Antibody mutations against a DUF5615 domain-containing protein

The target is a DUF5615 domain-containing protein from Cyanobacteriota.

Target sequence: MSVKLYMDEHIHRAITSGLRLRGIDVLTVQEDGYKGYPDPIILDRATELRRLLFSQDQDFLIESNRRQAQNIKFAGVIFARQSIVSIGQCIHDLEIIAKLGNYEEFINQV

Starting antibody Fv, numbered sequentially along each chain: VH: QVQLVQSGAEVKKPGASVKVSCKAFGYTFTDEFLHWVRQAPGQGLEWVGWIMPVIGLINYAQKFQGRVTMTRDTSISTAYMELSRLRSDDTAVYYCARRSSSTLGLDIWGQGTMVTVSS VL: DIQMTQSPSSVSASVGDRVTIACRASESGGDLLNWYQQRPGKAPQLLIYAASNLQSGVPSRFSGSGSGTDFTLTINSLQPEDFATYYCQQLIIGQRTFGGGTKLEIK

Predicted starting complex, target first:
């Protein structure tokens, strides 16, 4: 059973489309109705939905680190710098993570 | 004939580092997670962490953060665990174990590598 | 911190007996609980995965049950080769935690 993903609102549409073509269950922040919400709310929502959050925004690293320090449970966050990781590489790595991993293995991790 | 074969026993002094290898046979090394688990003499099992060989993603137990490094070389189907700043209470048998994607259990274990830390 | 408590820490039993070993988690992680057998001087072996499923090659006298925070391993009709230490392990919050072990000895 593959891991479900939650895509931050600024993630390139090609990444979302590419993952869906490969059979990965992907939900975007926009489709979920949470566009424009603060990072803590988005991470809470990913946690509620049991989806790994994919982001290229360093602010989620800050929030994740805060929750780790306070022992607050949260969905795993996958971060990729846009200037370093291509769209194709994001699709490839996310597909592998989703197909080989289990949600519980990534909880509370960045 | 699925198996994991580990490097031989090590004797180290406090403050040193040790690197244990684990070579996979009989399955596609990049298809499954690999875990490291240790067992001090007369004690129970203690999880150290895992690596996802295909992309090198790692997860370490909180106790070992900052002292453990897990790597792999996919060209020779081998994983490595390095533990630094060794202490006497790091004396243990260190196992590698395959996490099966179908069971999420550790279904294949290496023979273990005894690491002894003594002055 | 996630804690796994096994009870009893040791048990003495005779061949043919029925033995039950308990494992309790400090938090619920669902049914991602595994049982391992470790014979003296050997690496552990997977017996039960996801609380109740027998690993391939494991005799049917072994069974697992439970959910949430309370799990049990049962050995029906104990055999000489079953004298070993048994560990539970649960995957909770990205961490794998083993119970302290239960040593099964011949009476």
């Amino acid at each position: 059973m593959s891991v479900k993903l939650y895509m931050d609102e600024h993630i390139h549409r090609a990444i979302t489309s590419g993952l869906r073509l490969r059979g990965i269950d992907v939900l975007t922040v926009q489709e979920d109705g949470y566009k424009g919400y603060p990072d803590p709310i988005i991470l809470d929502r990913a946690t509620e939905l049991r989806r790994l959050l994919f982001s290229q925004d360093q602010d989620f690293l800050i929030e994740s680190n805060r929750r780790q320090a306070q022992n607050i449970k949260f969905a795993g966050v996958i971060f990729a710098r846009q200037s370093i990781v291509s769209i194709g590489q994001c699709i490839h790595d996310l597909e592998i993570i989703a197909k080989l991993g289990n949600y519980e293995e990534f909880i509370n991790q960045v | 004939q699925v198996q994991l074969v580990q490097s031989g026993a090590e004797v180290k002094k406090p403050g040193a580092s040790v690197k244990v290898s684990c070579k996979a046979f009989g399955y596609t090394f990049t298809d499954e997670f690999l875990h490291w688990v240790r067992q001090a003499p007369g004690q129970g099992l203690e999880w150290v962490g895992w690596i996802m060989p295909v992309i090198g993603l790692i997860n370490y137990a909180q106790k070992f953060q900052g002292r453990v490094t897990m790597t792999r070389d996919t060209s020779i189907s081998t994983a490595y665990m390095e533990l630094s700043r060794l202490r006497s209470d790091d004396t243990a048998v260190y196992y590698c174990a395959r996490r099966s994607s179908s069971t999420l259990g550790l279904d294949i274990w290496g023979q273990g590598t005894m690491v002894t830390v003594s002055s | 911190d996630i804690q796994m408590t096994q009870s009893p820490s040791s048990v003495s039993a005779s061949v043919g007996d029925r033995v039950t070993i308990a494992c309790r988690a400090s938090e619920s992680g669902g049914d991602l609980l595994n049982w391992y057998q470790q014979r003296p001087g050997k690496a552990p072996q997977l017996l039960i995965y996801a609380a109740s499923n027998l690993q391939s090659g494991v005799p049917s006298r072994f069974s697992g049950s439970g959910s949430g925070t309370d799990f049990t391993l049962t050995i029906n009709s104990l055999q000489p080769e079953d004298f070993a230490t048994y560990y539970c392990q649960q995957l909770i919050i990205g961490q794998r935690t083993f119970g302290g072990g239960t040593k099964l000895e011949i009476k």

All structures and binding outcomes here come from computer predictions rather than measurements.

The first step, light-chain L91→A in CDR-L3, is predicted to diminish binding. Leucine rests against target E104 and E105, whereas with alanine the antibody cannot be placed reliably. A lone methyl group probably fills too little of the space, and leucine stays.

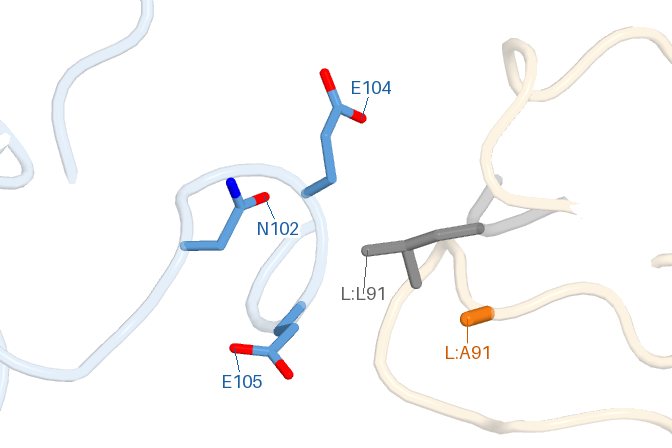
Light-chain L91→A near target N102, E104 and E105, with the old side chain gray, the new one orange and target residues blue. Dashes in these pictures mark polar contacts in a single prediction; some don't hold up in repeat predictions, and the text doesn't count them.

Heavy-chain L57→R in CDR-H2 is expected to enhance affinity greatly. Leucine lies against target F106. Arginine preserves that contact and adds a hydrogen bond to the backbone of target V77, in a strand. Its long stem seems to stand in for leucine while its tip supplies a donor that leucine lacks. This variant becomes the working design, the basis for the next comparison.

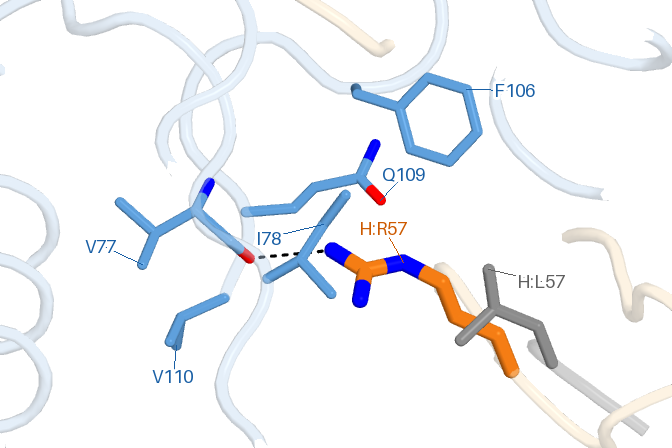
Heavy-chain L57→R beside target V77, I78 and F106.

With light-chain I93→D in CDR-L3, predicted binding is much stronger. Isoleucine touches I107 and N108 in a target loop. Aspartate still meets I107, but trades N108 for a salt bridge with target K73. Pairing opposite charges likely explains the gain, and the mutation is carried forward.

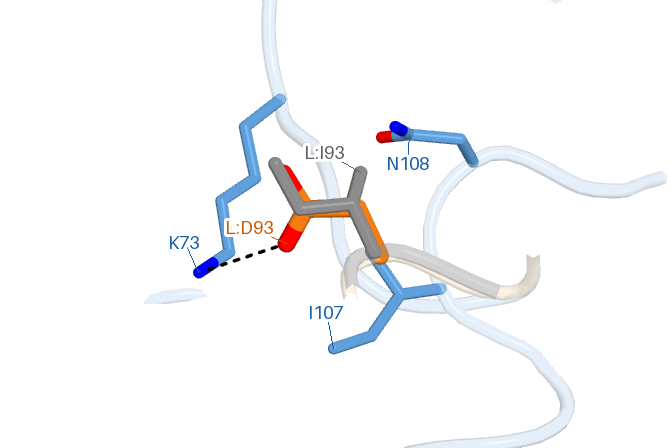
Light-chain I93→D with target K73, I107 and N108.

The next step combines heavy-chain M52→L and R57→F with light-chain D93→Q, and is far inferior by the score. In CDR-H2, methionine nestles among target I96, I97, L100 and F106, while leucine only grazes I96 and L100. Phenylalanine meets target I97 and F106 but cannot hydrogen-bond to V77, and neutral glutamine gives up the salt bridge to target K73. Any of these losses could contribute, and the working design is unchanged.

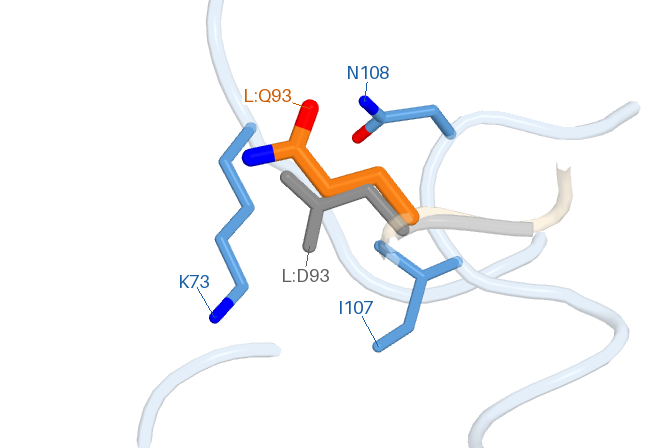
Light-chain D93→Q near target K73, I107 and N108.

Light-chain G94→S in CDR-L3 is expected to hurt badly. Serine retains glycine's backbone hydrogen bond with target E104, adds one to the I107 backbone and touches E105 and Q109. Elsewhere, however, heavy-chain R57 loses its bond to target V77, heavy-chain I55 leaves target D93, and light-chain D93 sits less snugly against target K73. Making room for a side chain may shift the whole antibody, so that local gains cost distant contacts. Glycine stays.

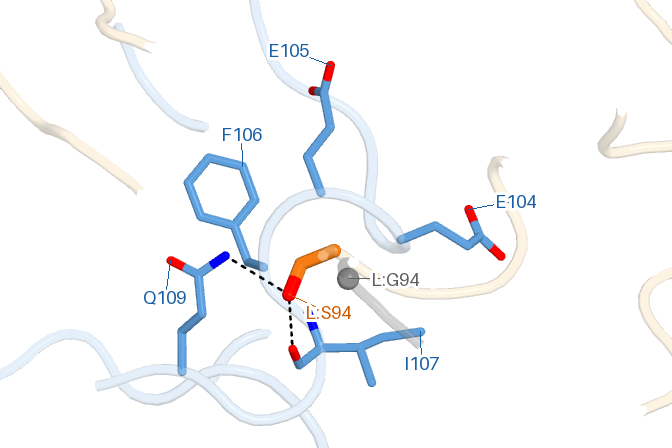
Light-chain G94→S among target E104, E105, I107 and Q109.

Together, heavy-chain M52→L and light-chain I92→G and G94→S are predicted to diminish binding sharply. Leucine again makes only faint contact. Light-chain position 92, previously without a steady partner, just brushes target E104 and I107. Serine hydrogen-bonds to target I107 and Q109, but the salt bridge to target K73 disappears. The set is dropped, and the previous step suggests that serine could account for much of the damage.

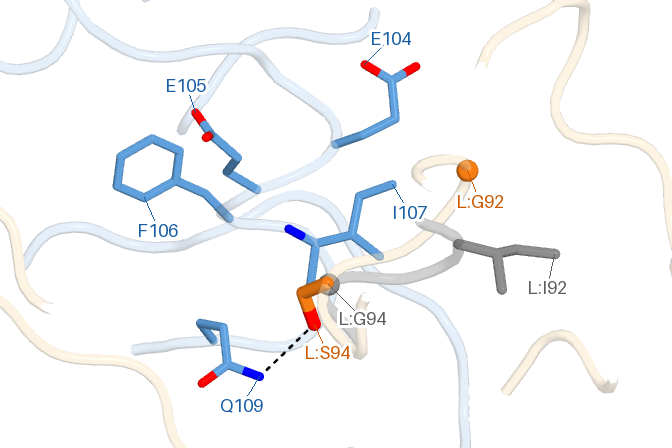
Light-chain G94→S and I92→G near target E104, I107 and Q109.

Predicted binding is much weaker after light-chain L91→E. Leucine lies against target E104 in the working design, while glutamate brings its negative charge close to target E105. Repulsion is the likely cost. Taken with the alanine result, this suggests a need for uncharged bulk, and leucine is retained.

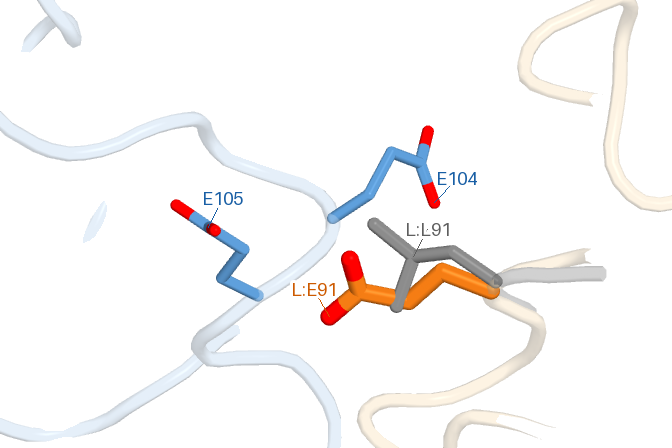
Light-chain L91→E beside target E104 and E105.

A variant with heavy-chain D31→I, F33→L and R57→V is far inferior by the score. Beforehand, D31 in CDR-H1 skims target L100, its neighbor F33 covers target L100, G101, E105 and F106, and R57 bonds to target V77. The variant yields no dependable structure and is set aside. Losing the ring or the hydrogen bond is a plausible cause, but the effects cannot be separated.

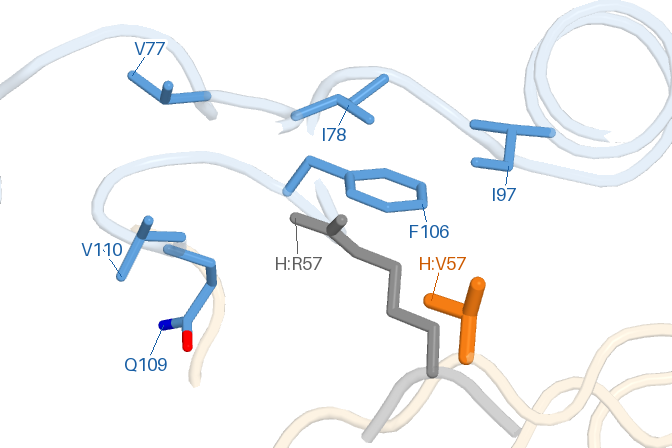
Heavy-chain R57→V with target V77, I78, I97 and F106.

Heavy-chain V54→A in CDR-H2 is predicted to boost binding. Both side chains touch I96 on a target helix, so the contacts do not explain why the smaller one does better. Alanine joins the working design.

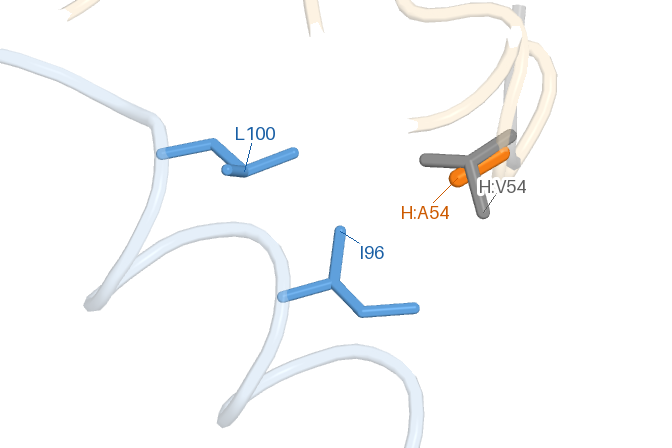
Heavy-chain V54→A near target I96 and L100.

Combining heavy-chain I55→Y with light-chain D93→N and G94→F is expected to reduce affinity greatly. The original isoleucine rests on target D93, I96 and I97, the aspartate pairs with target K73, and the glycine bonds to the target E104 backbone. No trustworthy arrangement emerges for the variant, which is discarded. Crowding by the new rings and loss of the negative charge are possible reasons.

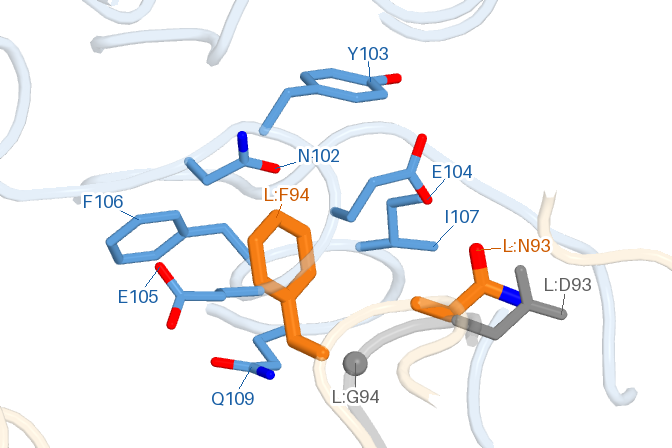
Light-chain G94→F and D93→N, overlaid on the earlier design's pose, near target E104, E105 and I107.

Heavy-chain R57→W and R99→K, along with light-chain L32→R, make predicted binding much weaker. Tryptophan meets target I78 and I97 instead of V77 and F106. Lysine in CDR-H3 maintains the salt bridge to target E105 but loses arginine's hydrogen bond to the target L100 backbone. The new arginine in CDR-L1 adds a salt bridge to target E104, which leucine simply leaned on. That gain apparently cannot offset the losses, and none of the mutations is kept.

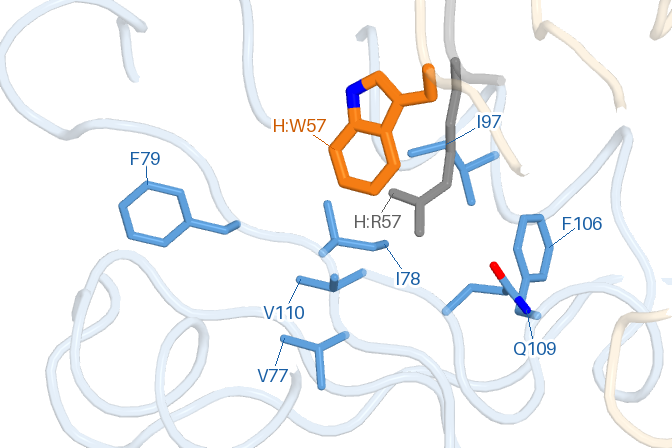
Heavy-chain R57→W among target V77, I78, I97 and F106.

Heavy-chain T103→N in CDR-H3 leaves predicted binding essentially unchanged. Threonine has no consistent partner, and asparagine only grazes target M1. Heavy-chain L104 gains contact with target M1 and E105, while heavy-chain N59 loses a hydrogen bond to target Q109 and light-chain R96 loses its salt bridge to target E105. These shifts may cancel out, and the working design stays as it is.

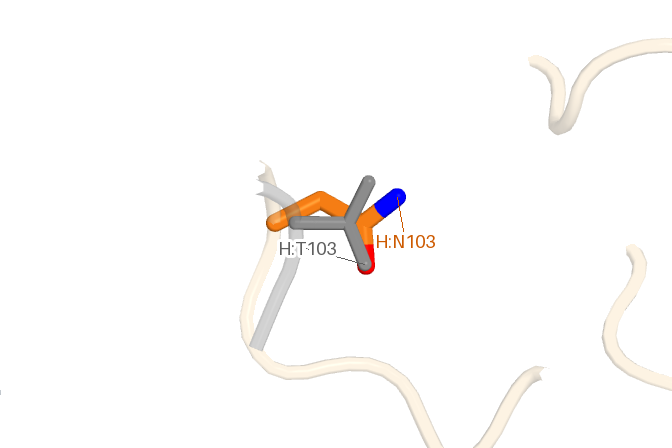
Heavy-chain T103→N, with no target residue near enough to be drawn.

Heavy-chain I55→M in CDR-H2 is expected to hurt. Methionine still reaches target D93 and I97 but misses I96, and heavy-chain M52 comes away from target F106. Compact, branched isoleucine seems to fit this helix face better than a flexible chain, and it remains.

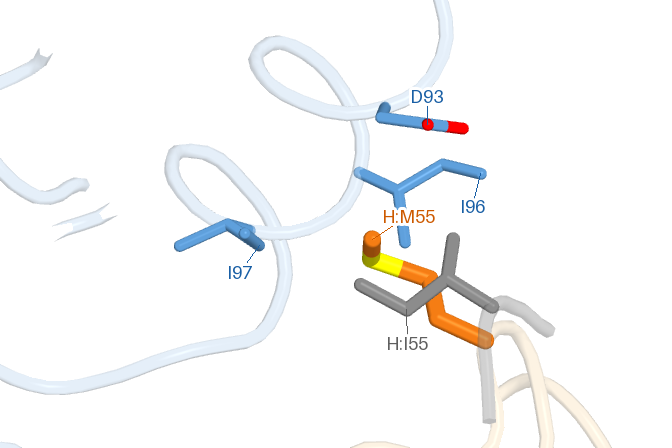
Heavy-chain I55→M beside target D93, I96 and I97.

The step joining heavy-chain E32→H, M52→L and T103→N is superior by the score. Position 32 in CDR-H1 has no steady target contact before or after. Leucine only skims the helix that methionine pressed against, and asparagine brushes target M1.

Nearby, heavy-chain S101 gains a backbone hydrogen bond with target M1, heavy-chain L104 also reaches M1, and heavy-chain R99 settles against target E105. Hydrogen bonds to target Q109 and E104 are lost, as is light-chain D93's contact with target I107. A better seated CDR-H3 may explain the result, but no single mutation can take the credit. All three are carried forward, including M52→L, which earlier appeared in poor combinations.

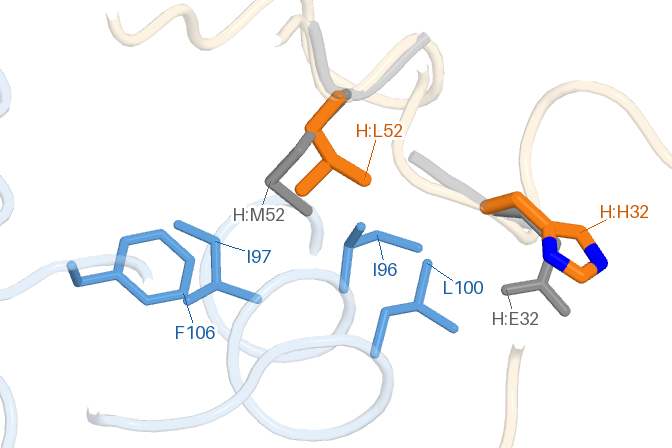
Heavy-chain M52→L and E32→H with target I96, I97, L100 and F106.

Heavy-chain T30→K in CDR-H1 is about level by the score. Either residue makes only glancing contact with target L100, so the added charge appears to find no partner. Threonine stays.

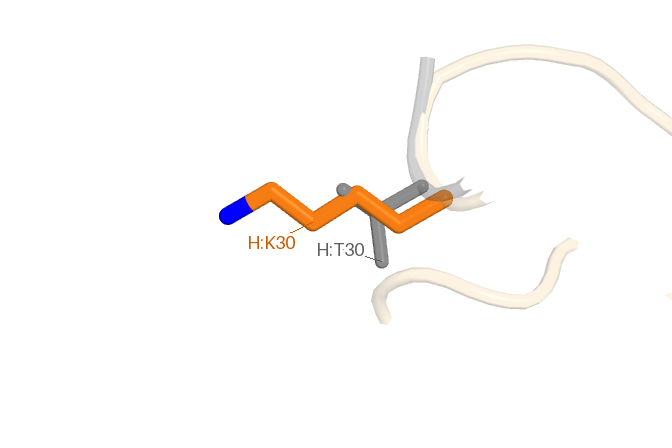
Heavy-chain T30→K, with no target residue within drawing distance.

With heavy-chain L104→Y in CDR-H3, predicted binding is weaker. Tyrosine keeps leucine's contacts with target M1, N102 and E105, and adds hydrogen bonds to target N102 and E104. The contacts do not explain the decline, although stripping water from polar groups can cost more than new bonds return. Leucine is kept.

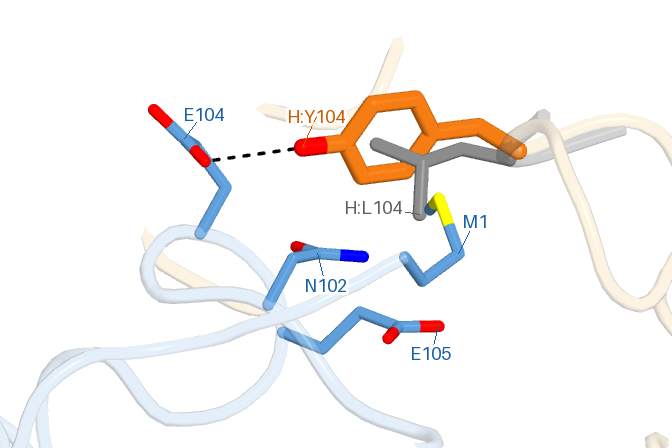
Heavy-chain L104→Y among target M1, N102, E104 and E105.

Heavy-chain R57→F, on its own, is expected to reduce affinity. The ring lies against target I78 and I97, giving up both the hydrogen bond to V77 and the contact with F106. Arginine remains, and its advantage probably lies in reaching that backbone, which no alternative here is seen to do.

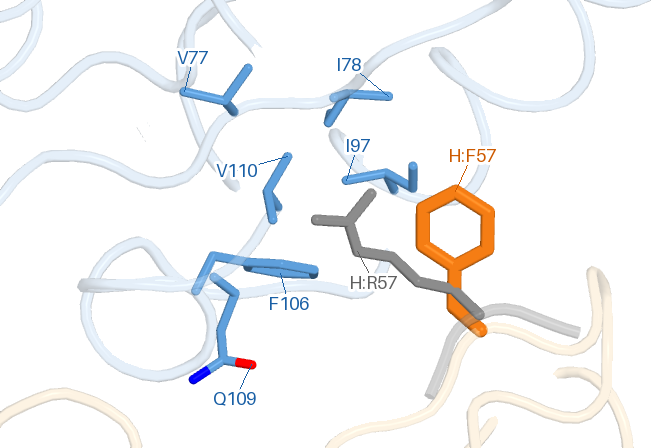
Heavy-chain R57→F near target V77, I78, I97 and F106.

Heavy-chain F33→R and L104→H, together with light-chain G94→N, are predicted to diminish binding severely. They replace the ring covering target L100, G101, E105 and F106, the leucine against target M1, N102 and E105, and the glycine lightly touching target E104, E105 and I107. The resulting complex is too uncertain to interpret, though lost nonpolar packing and crowding could both matter. The mutations are not adopted.

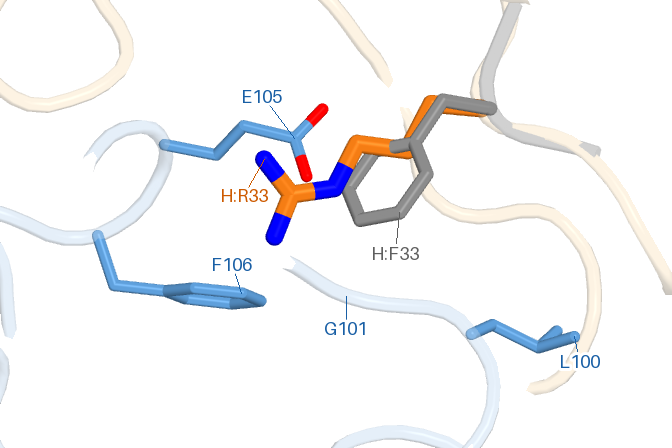
Heavy-chain F33→R, overlaid on the earlier design's pose, with target L100, G101, E105 and F106.

The best design overall carries heavy-chain E32→H, M52→L, V54→A, L57→R and T103→N, plus light-chain I93→D. Its predicted binding is much stronger than that of the start, and its interface is modelled with confidence.

Final sequence: VH: QVQLVQSGAEVKKPGASVKVSCKAFGYTFTDHFLHWVRQAPGQGLEWVGWILPAIGRINYAQKFQGRVTMTRDTSISTAYMELSRLRSDDTAVYYCARRSSSNLGLDIWGQGTMVTVSS VL: DIQMTQSPSSVSASVGDRVTIACRASESGGDLLNWYQQRPGKAPQLLIYAASNLQSGVPSRFSGSGSGTDFTLTINSLQPEDFATYYCQQLIDGQRTFGGGTKLEIK

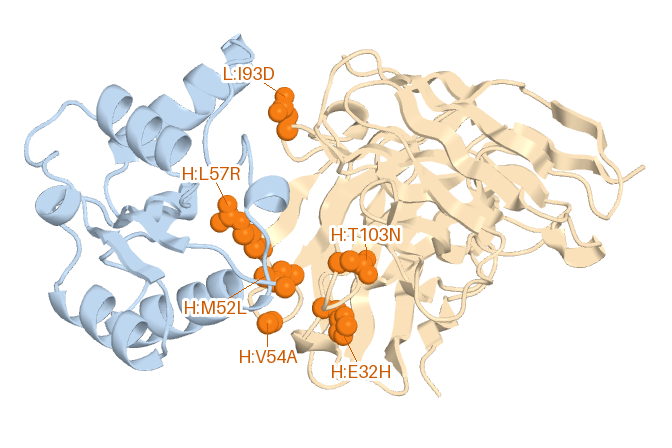
The whole final complex, with the target pale blue, the antibody pale orange and side chains that differ from the start as orange spheres.

The predictions favor a binder that covers target I96, I97, L100 and F106 with nonpolar side chains: aromatic rings at heavy-chain F33 and W50, a small residue at A54 and a branched one at I55. Around that patch, the largest gains come from well placed charged residues, with heavy-chain R57 reaching the target V77 backbone and light-chain D93 pairing with target K73. Heavy-chain R99 forms a salt bridge with target E105, heavy-chain S101 and L104 hold target M1, and light-chain leucines 32 and 91 rest against target E104.

The same predictions argue for keeping glycine at light-chain 94, and against alanine or a negative charge at light-chain 91, methionine at heavy-chain 55 and aromatic replacements at heavy-chain 57 or 104. Extra hydrogen bonds alone do not ensure stronger predicted binding, so each new contact should be weighed against what it disturbs elsewhere.